# A nanobody against Pseudomonas acyl carrier protein

Our target was acyl carrier protein from Pseudomonas.

Target sequence: MRSRLYIAFQLQWILASFLEQSLHRIQPNVTLDELGADSFDVVELQAIVEETFSISIPRQIRTYTTFADLVELVCSLLPPR

Starting nanobody, numbered sequentially along the chain: QVQLVESGGGLVQPGGSLRLSCVASGFTSSSYFSNWFRQAPGKEREFVAGVTSSGSSTYYADSVKGRFTVSRDDAKNTVYLQMNSLKPEDTGVYYCKRFDIVRIRLLWGQGTQVTVSS

Here is the predicted structure of the unmutated complex.
């Protein structure tokens, strides 16, 4: 079982690495487009997150999705322990 | 110490073909997403083609669909870009990019020059 904090840390590393940003830029209210993501980046990022966490995200995430939104989304899709 | 190296670029006439290779040294995982990008002088780098971790899904920019094919050979740690029916507007430096899902690491190659000219 991965805690919310651990999931948030993993997502932070994924965003920073994929979007070539410093970890400190990945704050709760930052949007993906503020981190430099375009619509293609968001499609690929969704596939990366889905494969990393073995989840299926039911709706496409958007460039205006925040880091906090993404953490909450991933947490909601992981099985309970 | 993981590096991506592109090769296979060169000078080719319009309508010709080239196959680019992107070889990863020290890469032992098949869990990565890979893309090709290109950059013409004075222009921003643009997406060309991509392949998912499984290799079953490929994606192409509209400008190259039907002409370019991306593929991977995990035994050789290599991703290929087969470029057919080349046009002068395909001229540029071609870069491979990989995102390693296991290590959570983005890698870029240094690029290989493709020139399509009479």
């Amino acid at each position: 079982m991965r805690s919310r904090l651990y999931i948030a840390f993993q997502l932070q590393w994924i965003l920073a690495s994929f979007l070539e940003q410093s970890l400190h830029r990945i704050q709760p209210n930052v949007t993906l487009d503020e981190l430099g993501a375009d619509s293609f980046d968001v499609v690929e990022l969704q596939a990366i997150v889905e494969e990393t966490f073995s989840i299926s995200i039911p709706r496409q995430i958007r460039t205006y999705t925040t880091f906090a939104d993404l953490v909450e989304l991933v947490c909601s899709l992981l099985p309970p322990r | 110490q993981v590096q991506l190296v592109e090769s296979g670029g060169g000078l080719v006439q319009p309508g010709g073909s080239l196959r680019l290779s992107c070889v990863a040294s020290g890469f032992t995982s098949s869990s990565y997403f890979s893309n090709w990008f290109r950059q013409a002088p004075g222009k921003e780098r643009e997406f060309v083609a991509g392949v998912t971790s499984s290799g079953s899904s490929t994606y192409y920019a509209d400008s190259v669909k039907g002409r370019f094919t991306v593929s991977r050979d995990d035994a050789k740690n290599t991703v290929y870009l087969q470029m057919n029916s080349l046009k002068p507007e395909d001229t540029g430096v071609y870069y491979c990019k990989r995102f390693d899902i296991v290590r959570i690491r983005l890698l870029w190659g240094q690029g290989t020059q493709v020139t399509v000219s009479s």

Every structure and outcome here came from computational prediction, not from an assay.

## Step 1: F33W/F99I/I104V/L106S

We began with F33W/F99I/I104V/L106S. In the binder's CDR1, Phe33 lay against target Glu44, Ala47 and Ile48. In CDR3, Phe99 met target Ser17, Phe18 and Ile48, Ile104 covered target Trp13 and Ile14, and Leu106 touched target Glu20.

According to the structural model, these swaps greatly decreased binding. No reliable pose emerged, though shrinking three hydrophobic side chains may have cost packing. The starting nanobody remained the working design.

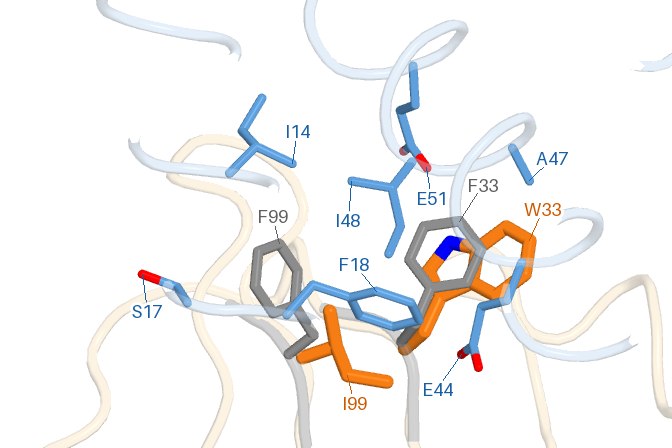
F33W and F99I, overlaid on the earlier pose near target Phe18 and Ile48, with old side chains gray, new ones orange and target residues blue. Here and below, any dashes link polar atoms that lie close in one sampled model; the text follows the consensus of the predictions, so the two can differ.

## Step 2: F33I/N35L/I101F/L106V

Next came F33I/N35L/I101F/L106V. Besides changing Phe33 and Leu106, this replaced CDR1's Asn35, which hydrogen-bonded to target Glu44, and CDR3's Ile101, which rested on target Glu51.

Predicted binding went sharply down, and we kept the starting design. The placement was uncertain, but leucine cannot supply asparagine's side-chain hydrogen bond, which may have contributed.

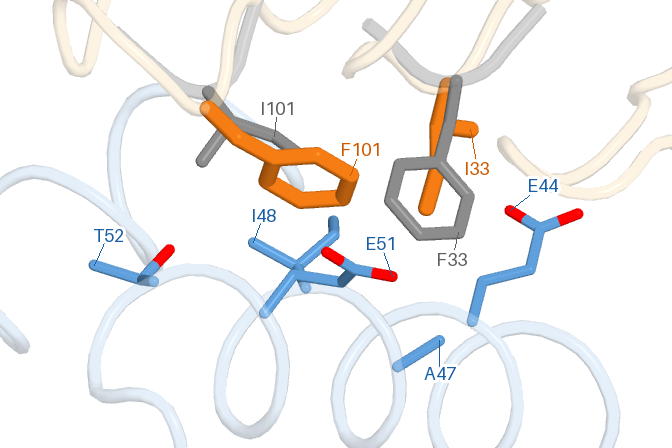
F33I and I101F near target Glu44, Ile48 and Glu51.

## Step 3: S31T/V102D/R105E/L106A

Consider S31T/V102D/R105E/L106A. The binder's Ser31 and Val102 had no steady partners, Arg105 grazed target Ser17, and Leu106 lay on target Glu20.

The combination appeared highly detrimental to predicted binding and was dropped. Without a trustworthy pose, we could only suspect that new negative charges suited this glutamate-rich surface poorly.

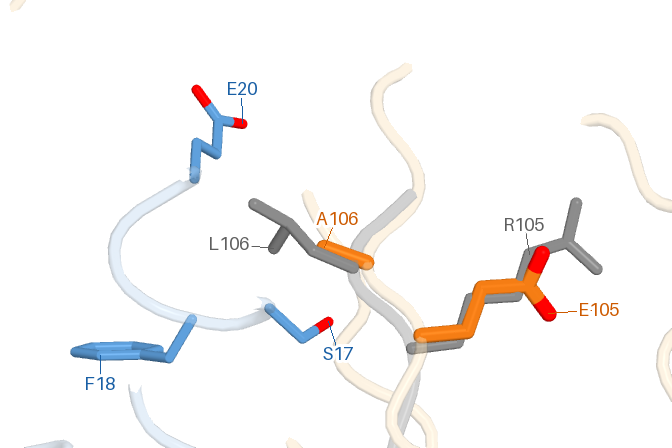
L106A and R105E beside target Ser17, Phe18 and Glu20.

## Step 4: S34A/K97R

Now take S34A/K97R. Ser34 in CDR1 made no lasting contact, while Lys97, at the base of CDR3, just reached target Phe18 and Glu44.

With these swaps, the modelled complex was much tighter, and this became the working design. Arg97 formed a salt bridge with target Glu44, which Ala34 only brushed. Arginine's broad, charged tip probably engaged the carboxylate better than lysine's, although the two swaps were not separated.

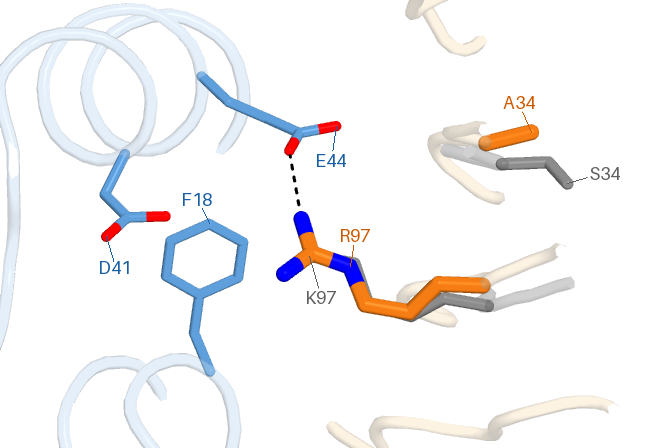
K97R and S34A near target Phe18, Asp41 and Glu44.

## Step 5: R97I/L106N

R97I/L106N changed both ends of CDR3. Arg97 held that salt bridge, while Leu106 lay against target Phe18 and Glu20, its backbone bonded to target Ser17.

Predicted affinity stood far below that of the working design, which we kept. No dependable pose was found; losing both a charge pair and a hydrophobic contact was a plausible cause.

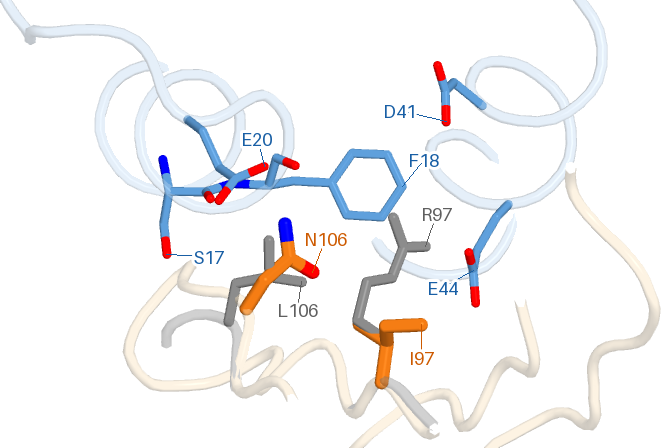
L106N and R97I overlaid on the earlier pose near target Phe18, Glu20 and Glu44.

## Step 6: F33L/R97K

With F33L/R97K, we changed the binder's ring lying across target Glu44, Ala47, Ile48 and Glu51, along with the arginine paired to target Glu44.

The computed outcome for target engagement was a large loss, so neither swap stayed. The model could not settle on a pose. Lysine kept the positive charge, hinting that charge alone might not suffice.

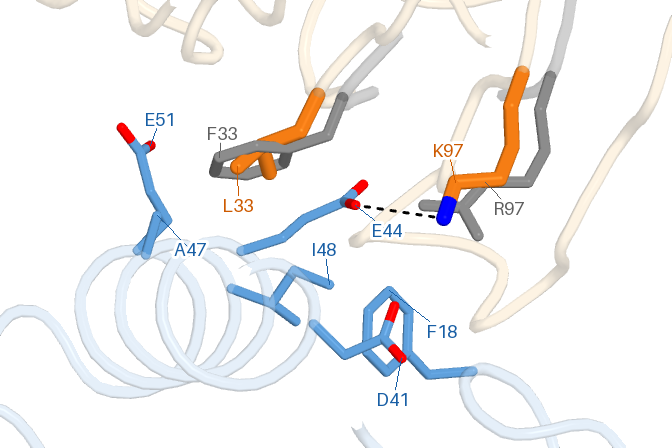
F33L and R97K near target Glu44, Ala47 and Ile48.

## Step 7: F33L/S54V

F33L/S54V paired the same Phe33 swap with a change at CDR2's Ser54, which skimmed target Glu51.

According to the model, binding was essentially unaffected, and the working design stood. Leu33 still met target Glu44 and Ile48, Val54 stayed peripheral, and binder Ser31 gained a hydrogen bond to target Glu51. Since leucine was tolerated here, R97K was the likelier cause of the previous loss.

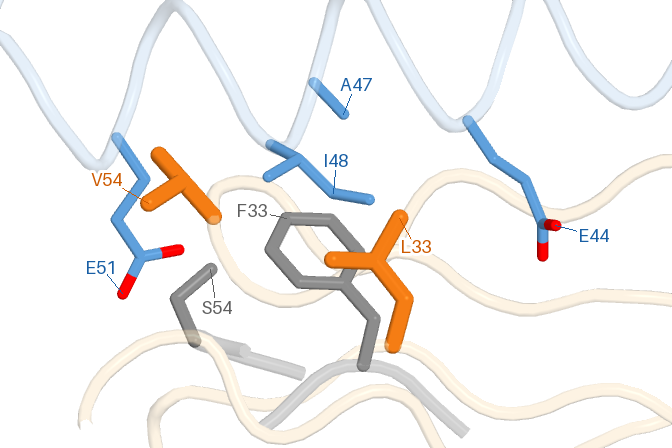
F33L and S54V near target Glu44, Ile48 and Glu51.

## Step 8: F33V/T52Y/Y59L/F99W

Then came F33V/T52Y/Y59L/F99W. The binder's Phe33 spanned the target helix from Glu44 to Glu51, and Phe99 met target Ser17, Phe18 and Ile48. In CDR2, Thr52 and Tyr59 had no steady contacts.

Predicted binding went up, and we carried all four forward. Tyr52 now lay on target Val43, Glu44 and Ala47, Leu59 reached target Phe40 and Val43, and Trp99 extended to target Ile14. Val33 kept most of the old packing. The broader coverage probably outweighed the binder's lost hydrogen bonds from Ser53 to target Glu51 and Trp108 to target Glu20.

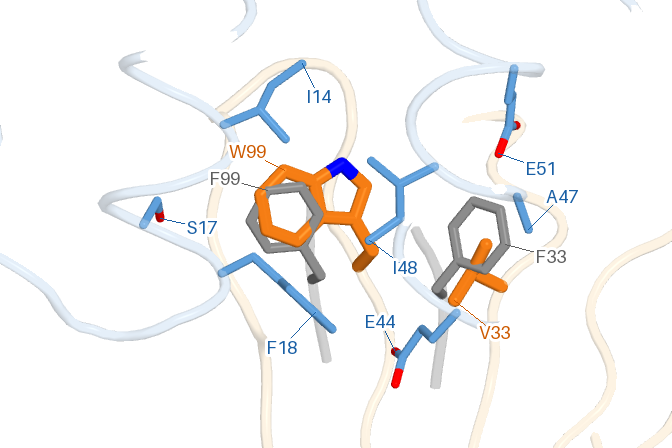
F99W and F33V near target Ile14, Phe18, Glu44 and Ile48.

## Step 9: Y52F/I101D

Y52F/I101D removed the hydroxyl from the binder tyrosine over target Val43, Glu44 and Ala47, and replaced the isoleucine resting on target Glu51 and Thr52.

The pair appeared very detrimental to predicted binding and was set aside. No credible pose resulted. Aspartate beside target Glu51 could have been repelled, though the missing hydroxyl might also have mattered.

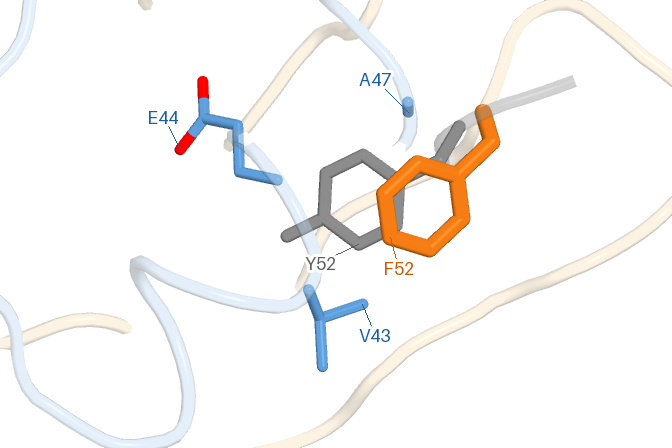
Y52F overlaid on the earlier pose beside target Val43, Glu44 and Ala47.

## Step 10: I101L/L106Y

I101L/L106Y stayed within CDR3, where Ile101 touched target Glu51 and Thr52, and Leu106 touched target Phe18.

When these were introduced, the predicted complex was tighter, giving us a new working design. Leu101 settled against target Ile48 and Glu51. Tyr106 lay on target Phe18 and Glu20 and hydrogen-bonded to the Phe18 backbone.

The pose also shifted: binder Ser30 took over from Ser31 in bonding to target Glu51, Tyr32 moved against target Glu44, and Arg97 now paired with target Glu20. The gain may have reflected this whole rearrangement.

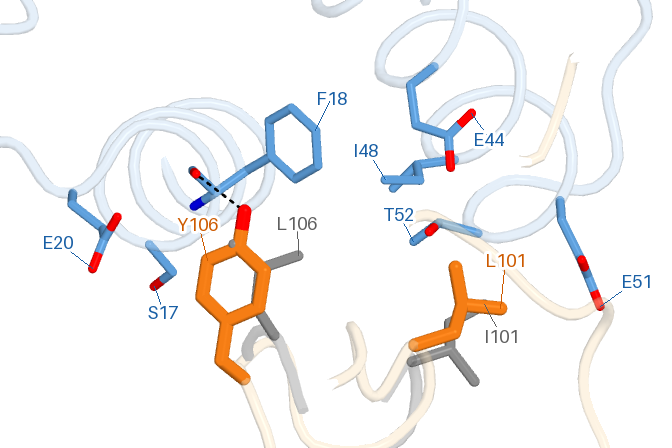
L106Y and I101L near target Phe18, Glu20, Ile48 and Glu51.

## Step 11: I104Y/Y106V

Next was I104Y/Y106V. The binder's Ile104 covered target Trp13 and Ile14, with a backbone bond to target Ser17, while Tyr106 held target Phe18 and Glu20.

Computed affinity stood far below the working design's, so we discarded both. Tyr104 kept the old contacts and added target Thr52 and a hydrogen bond to target Gln10. But Val106 retained only packing on target Phe18, and the shifted binder lost Ser30's hold on target Glu51. Those losses apparently outweighed the additions.

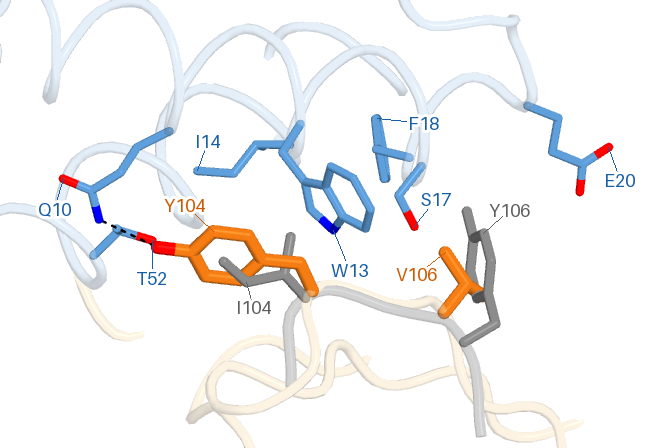
I104Y and Y106V near target Gln10, Trp13, Phe18 and Glu20.

## Step 12: S29L/S53T/S57K/L101N

S29L/S53T/S57K/L101N involved all three binding loops. Ser29 grazed target Glu51, Ser53 hydrogen-bonded to target Glu44, Ser57 touched target Phe40, and Leu101 met target Ile48 and Glu51.

The predicted outcome was a heavy loss of engagement, and the working design stayed. As the pose moved, Leu29 and Thr53 had no steady partners, while Lys57 and Asn101 only brushed target Val43 and Glu51, respectively. The damage was probably shared.

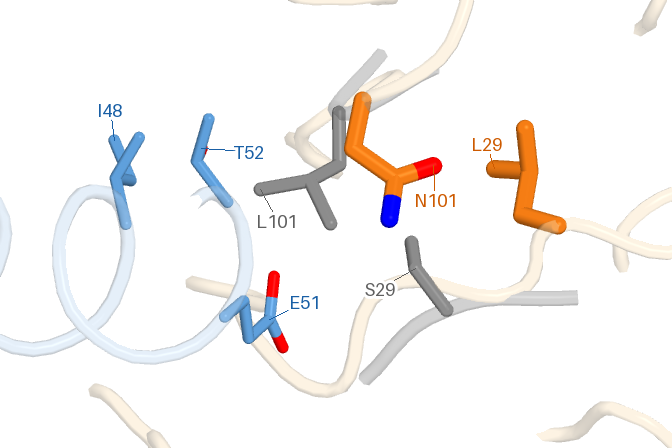
L101N and S29L near target Ile48, Glu51 and Thr52.

## Step 13: Y52H/Y106V

Y52H/Y106V exchanged two binder tyrosines. Tyr52 by now lay on target Phe40, Asp41 and Glu44 and hydrogen-bonded to Asp41; Tyr106 was bonded to the target's Phe18 backbone.

According to the model, binding decreased greatly, and we retained both tyrosines. The pose was unresolved, but the shorter replacements may have been unable to reach those partners.

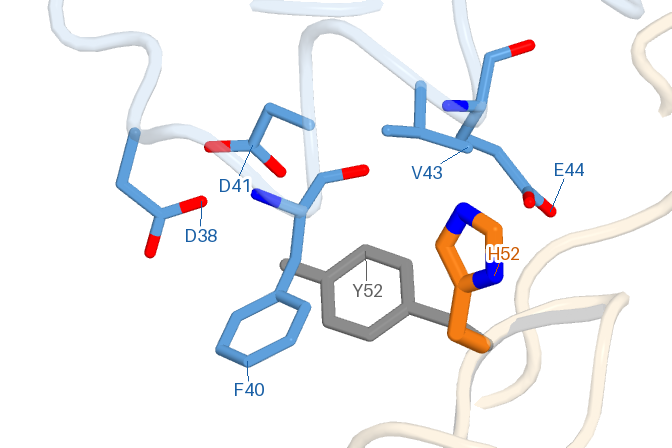
Y52H overlaid on the earlier pose beside target Phe40, Asp41 and Glu44.

## Step 14: L101R/Y106F

Now consider L101R/Y106F. The binder's Leu101 sat against target Ile48 and Glu51, and Tyr106 against target Phe18 and Glu20.

Predicted binding went down steeply, so neither was kept. Arg101 bonded to the backbone of target Glu51 but formed no salt bridge and left Ile48. Phe106 lost the hydrogen bond and the contact with target Glu20, and the pose shifted. This suggested that tyrosine's hydroxyl mattered, though Arg101 could also explain the loss.

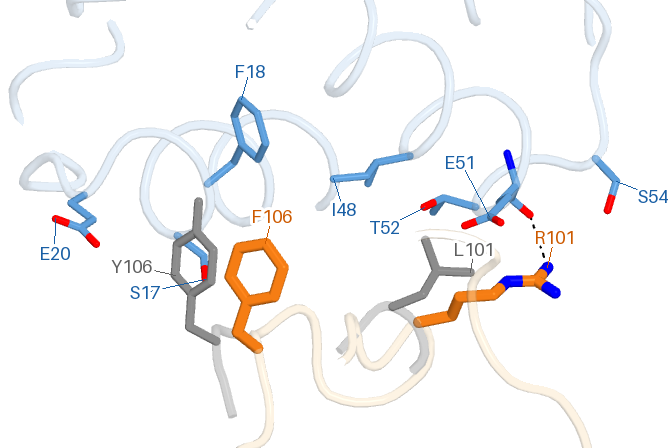
Y106F and L101R near target Phe18, Glu20, Ile48 and Glu51.

## Step 15: Y32N/Y52R

Y32N/Y52R changed Tyr52, the binder's link to target Asp41, and Tyr32 in CDR1. That ring lay along target Glu44, Ala47 and Ile48, with hydrogen bonds to the Ala47 backbone and to Glu51.

The swaps appeared severely detrimental to modelled binding and were dropped. No convincing pose emerged. Even near acidic residues, added positive charge seemingly could not make up for two missing rings.

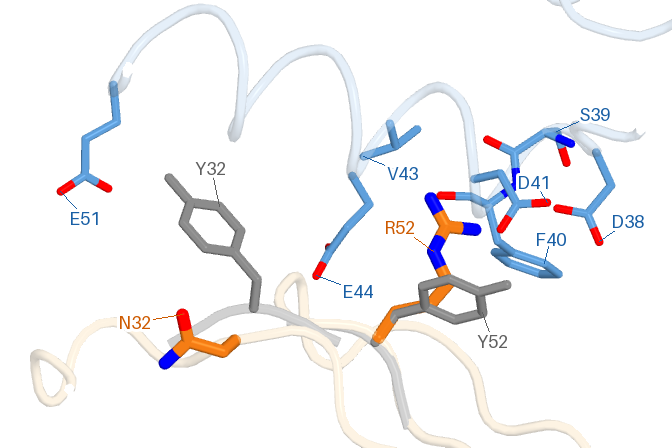
Y52R and Y32N overlaid on the earlier pose near target Phe40, Asp41, Glu44 and Glu51.

## Step 16: R97I/Y106N

In R97I/Y106N, both binder positions faced target Glu20: Arg97 through a salt bridge, and Tyr106 through packing alongside its bond to target Phe18.

With these swaps, the predicted complex was much weaker, leaving the working design unchanged. As in step 5, the placement was unreliable, consistent with this patch favoring arginine plus a bulky neighbor.

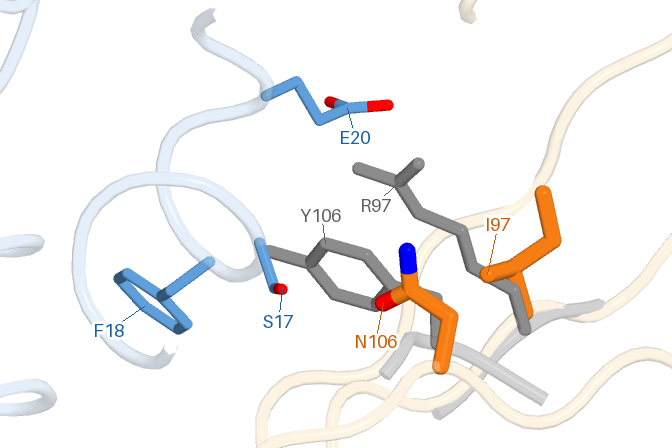
Y106N and R97I overlaid on the earlier pose near target Ser17, Phe18 and Glu20.

## Step 17: S57P/L101R

S57P/L101R replaced the CDR2 serine touching target Phe40 and the CDR3 leucine on target Ile48 and Glu51.

Expected affinity stood far below that of the working design, which we kept. Pro57 made no steady contact, and Arg101 again bonded to target Glu51's backbone while leaving Ile48. The same pose changes around target Glu51 as in step 14 cast suspicion on arginine, though proline may also have distorted CDR2.

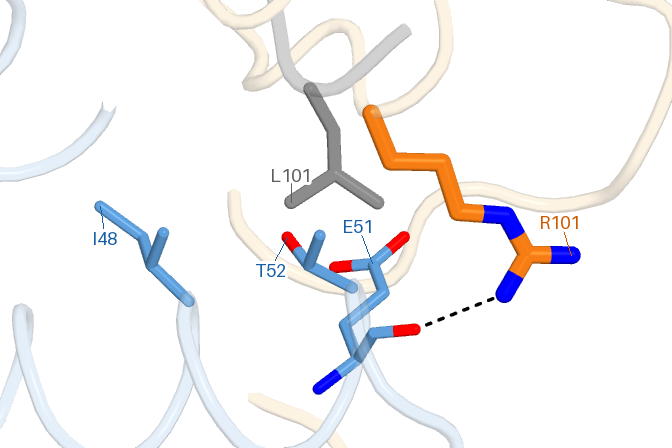
L101R beside target Ile48, Glu51 and Thr52.

## Step 18: Y32F/L101Y

Y32F/L101Y removed the hydroxyl from binder Tyr32, which bonded to target Ala47 and Glu51, and enlarged Leu101 beside target Ile48 and Glu51.

The computed outcome was a large loss of engagement, and neither swap stayed. Tyr101 kept leucine's contacts and added target Thr52, but Phe32 merely grazed target Glu51, and binder Ser30 let go of it as the pose shifted. The hydroxyl may have anchored CDR1, or the larger Tyr101 may have displaced it.

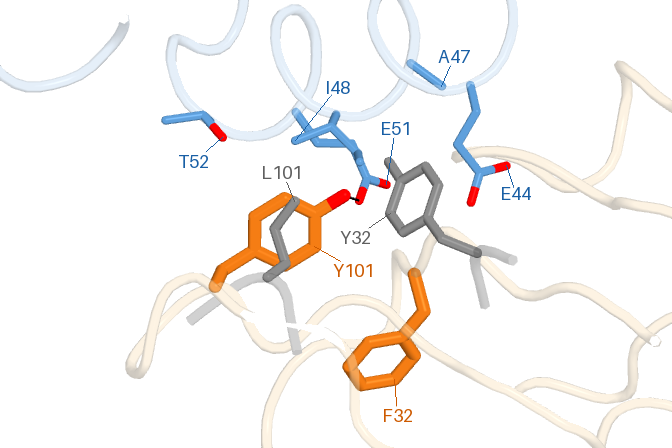
L101Y and Y32F near target Ala47, Ile48, Glu51 and Thr52.

## What the predictions favored

The best design came from step 10 and carried F33V/S34A/T52Y/Y59L/K97R/F99W/I101L/L106Y. It was predicted to bind far better than the start, with a confidently modelled interface.

Final sequence: QVQLVESGGGLVQPGGSLRLSCVASGFTSSSYVANWFRQAPGKEREFVAGVYSSGSSTLYADSVKGRFTVSRDDAKNTVYLQMNSLKPEDTGVYYCRRWDLVRIRYLWGQGTQVTVSS

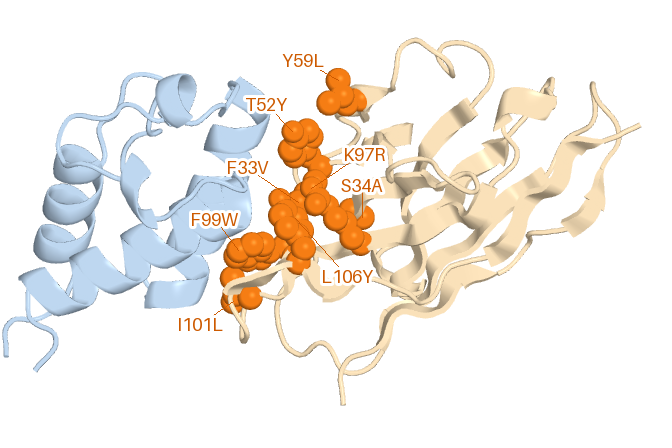
The final complex, with the target pale blue, the binder pale orange and side chains that differ from the start as orange spheres.

So what did this target want? The predictions favored hydrophobic packing surrounded by well-placed hydrogen bonds. Binder Trp99, Leu101 and Ile104 covered target Trp13, Ile14, Phe18 and Ile48, while position 33 accommodated a modest aliphatic side chain.

Around that core, they favored tyrosines that could both pack and bond: Tyr32 at target Ala47 and Glu51, Tyr52 at target Phe40 and Asp41, and Tyr106 at the target's Phe18 backbone. Small polar Ser30 and Ser53 held target Glu51 and Glu44, and Arg97 supplied a salt bridge.

They disfavored designs that added acidic residues to CDR3, replaced Arg97 or those tyrosines, or put polar, charged or aromatic side chains at position 101. Because swaps always came in groups, these remained inferences, but a new contact generally counted for little if the binder lost its established grip to make it.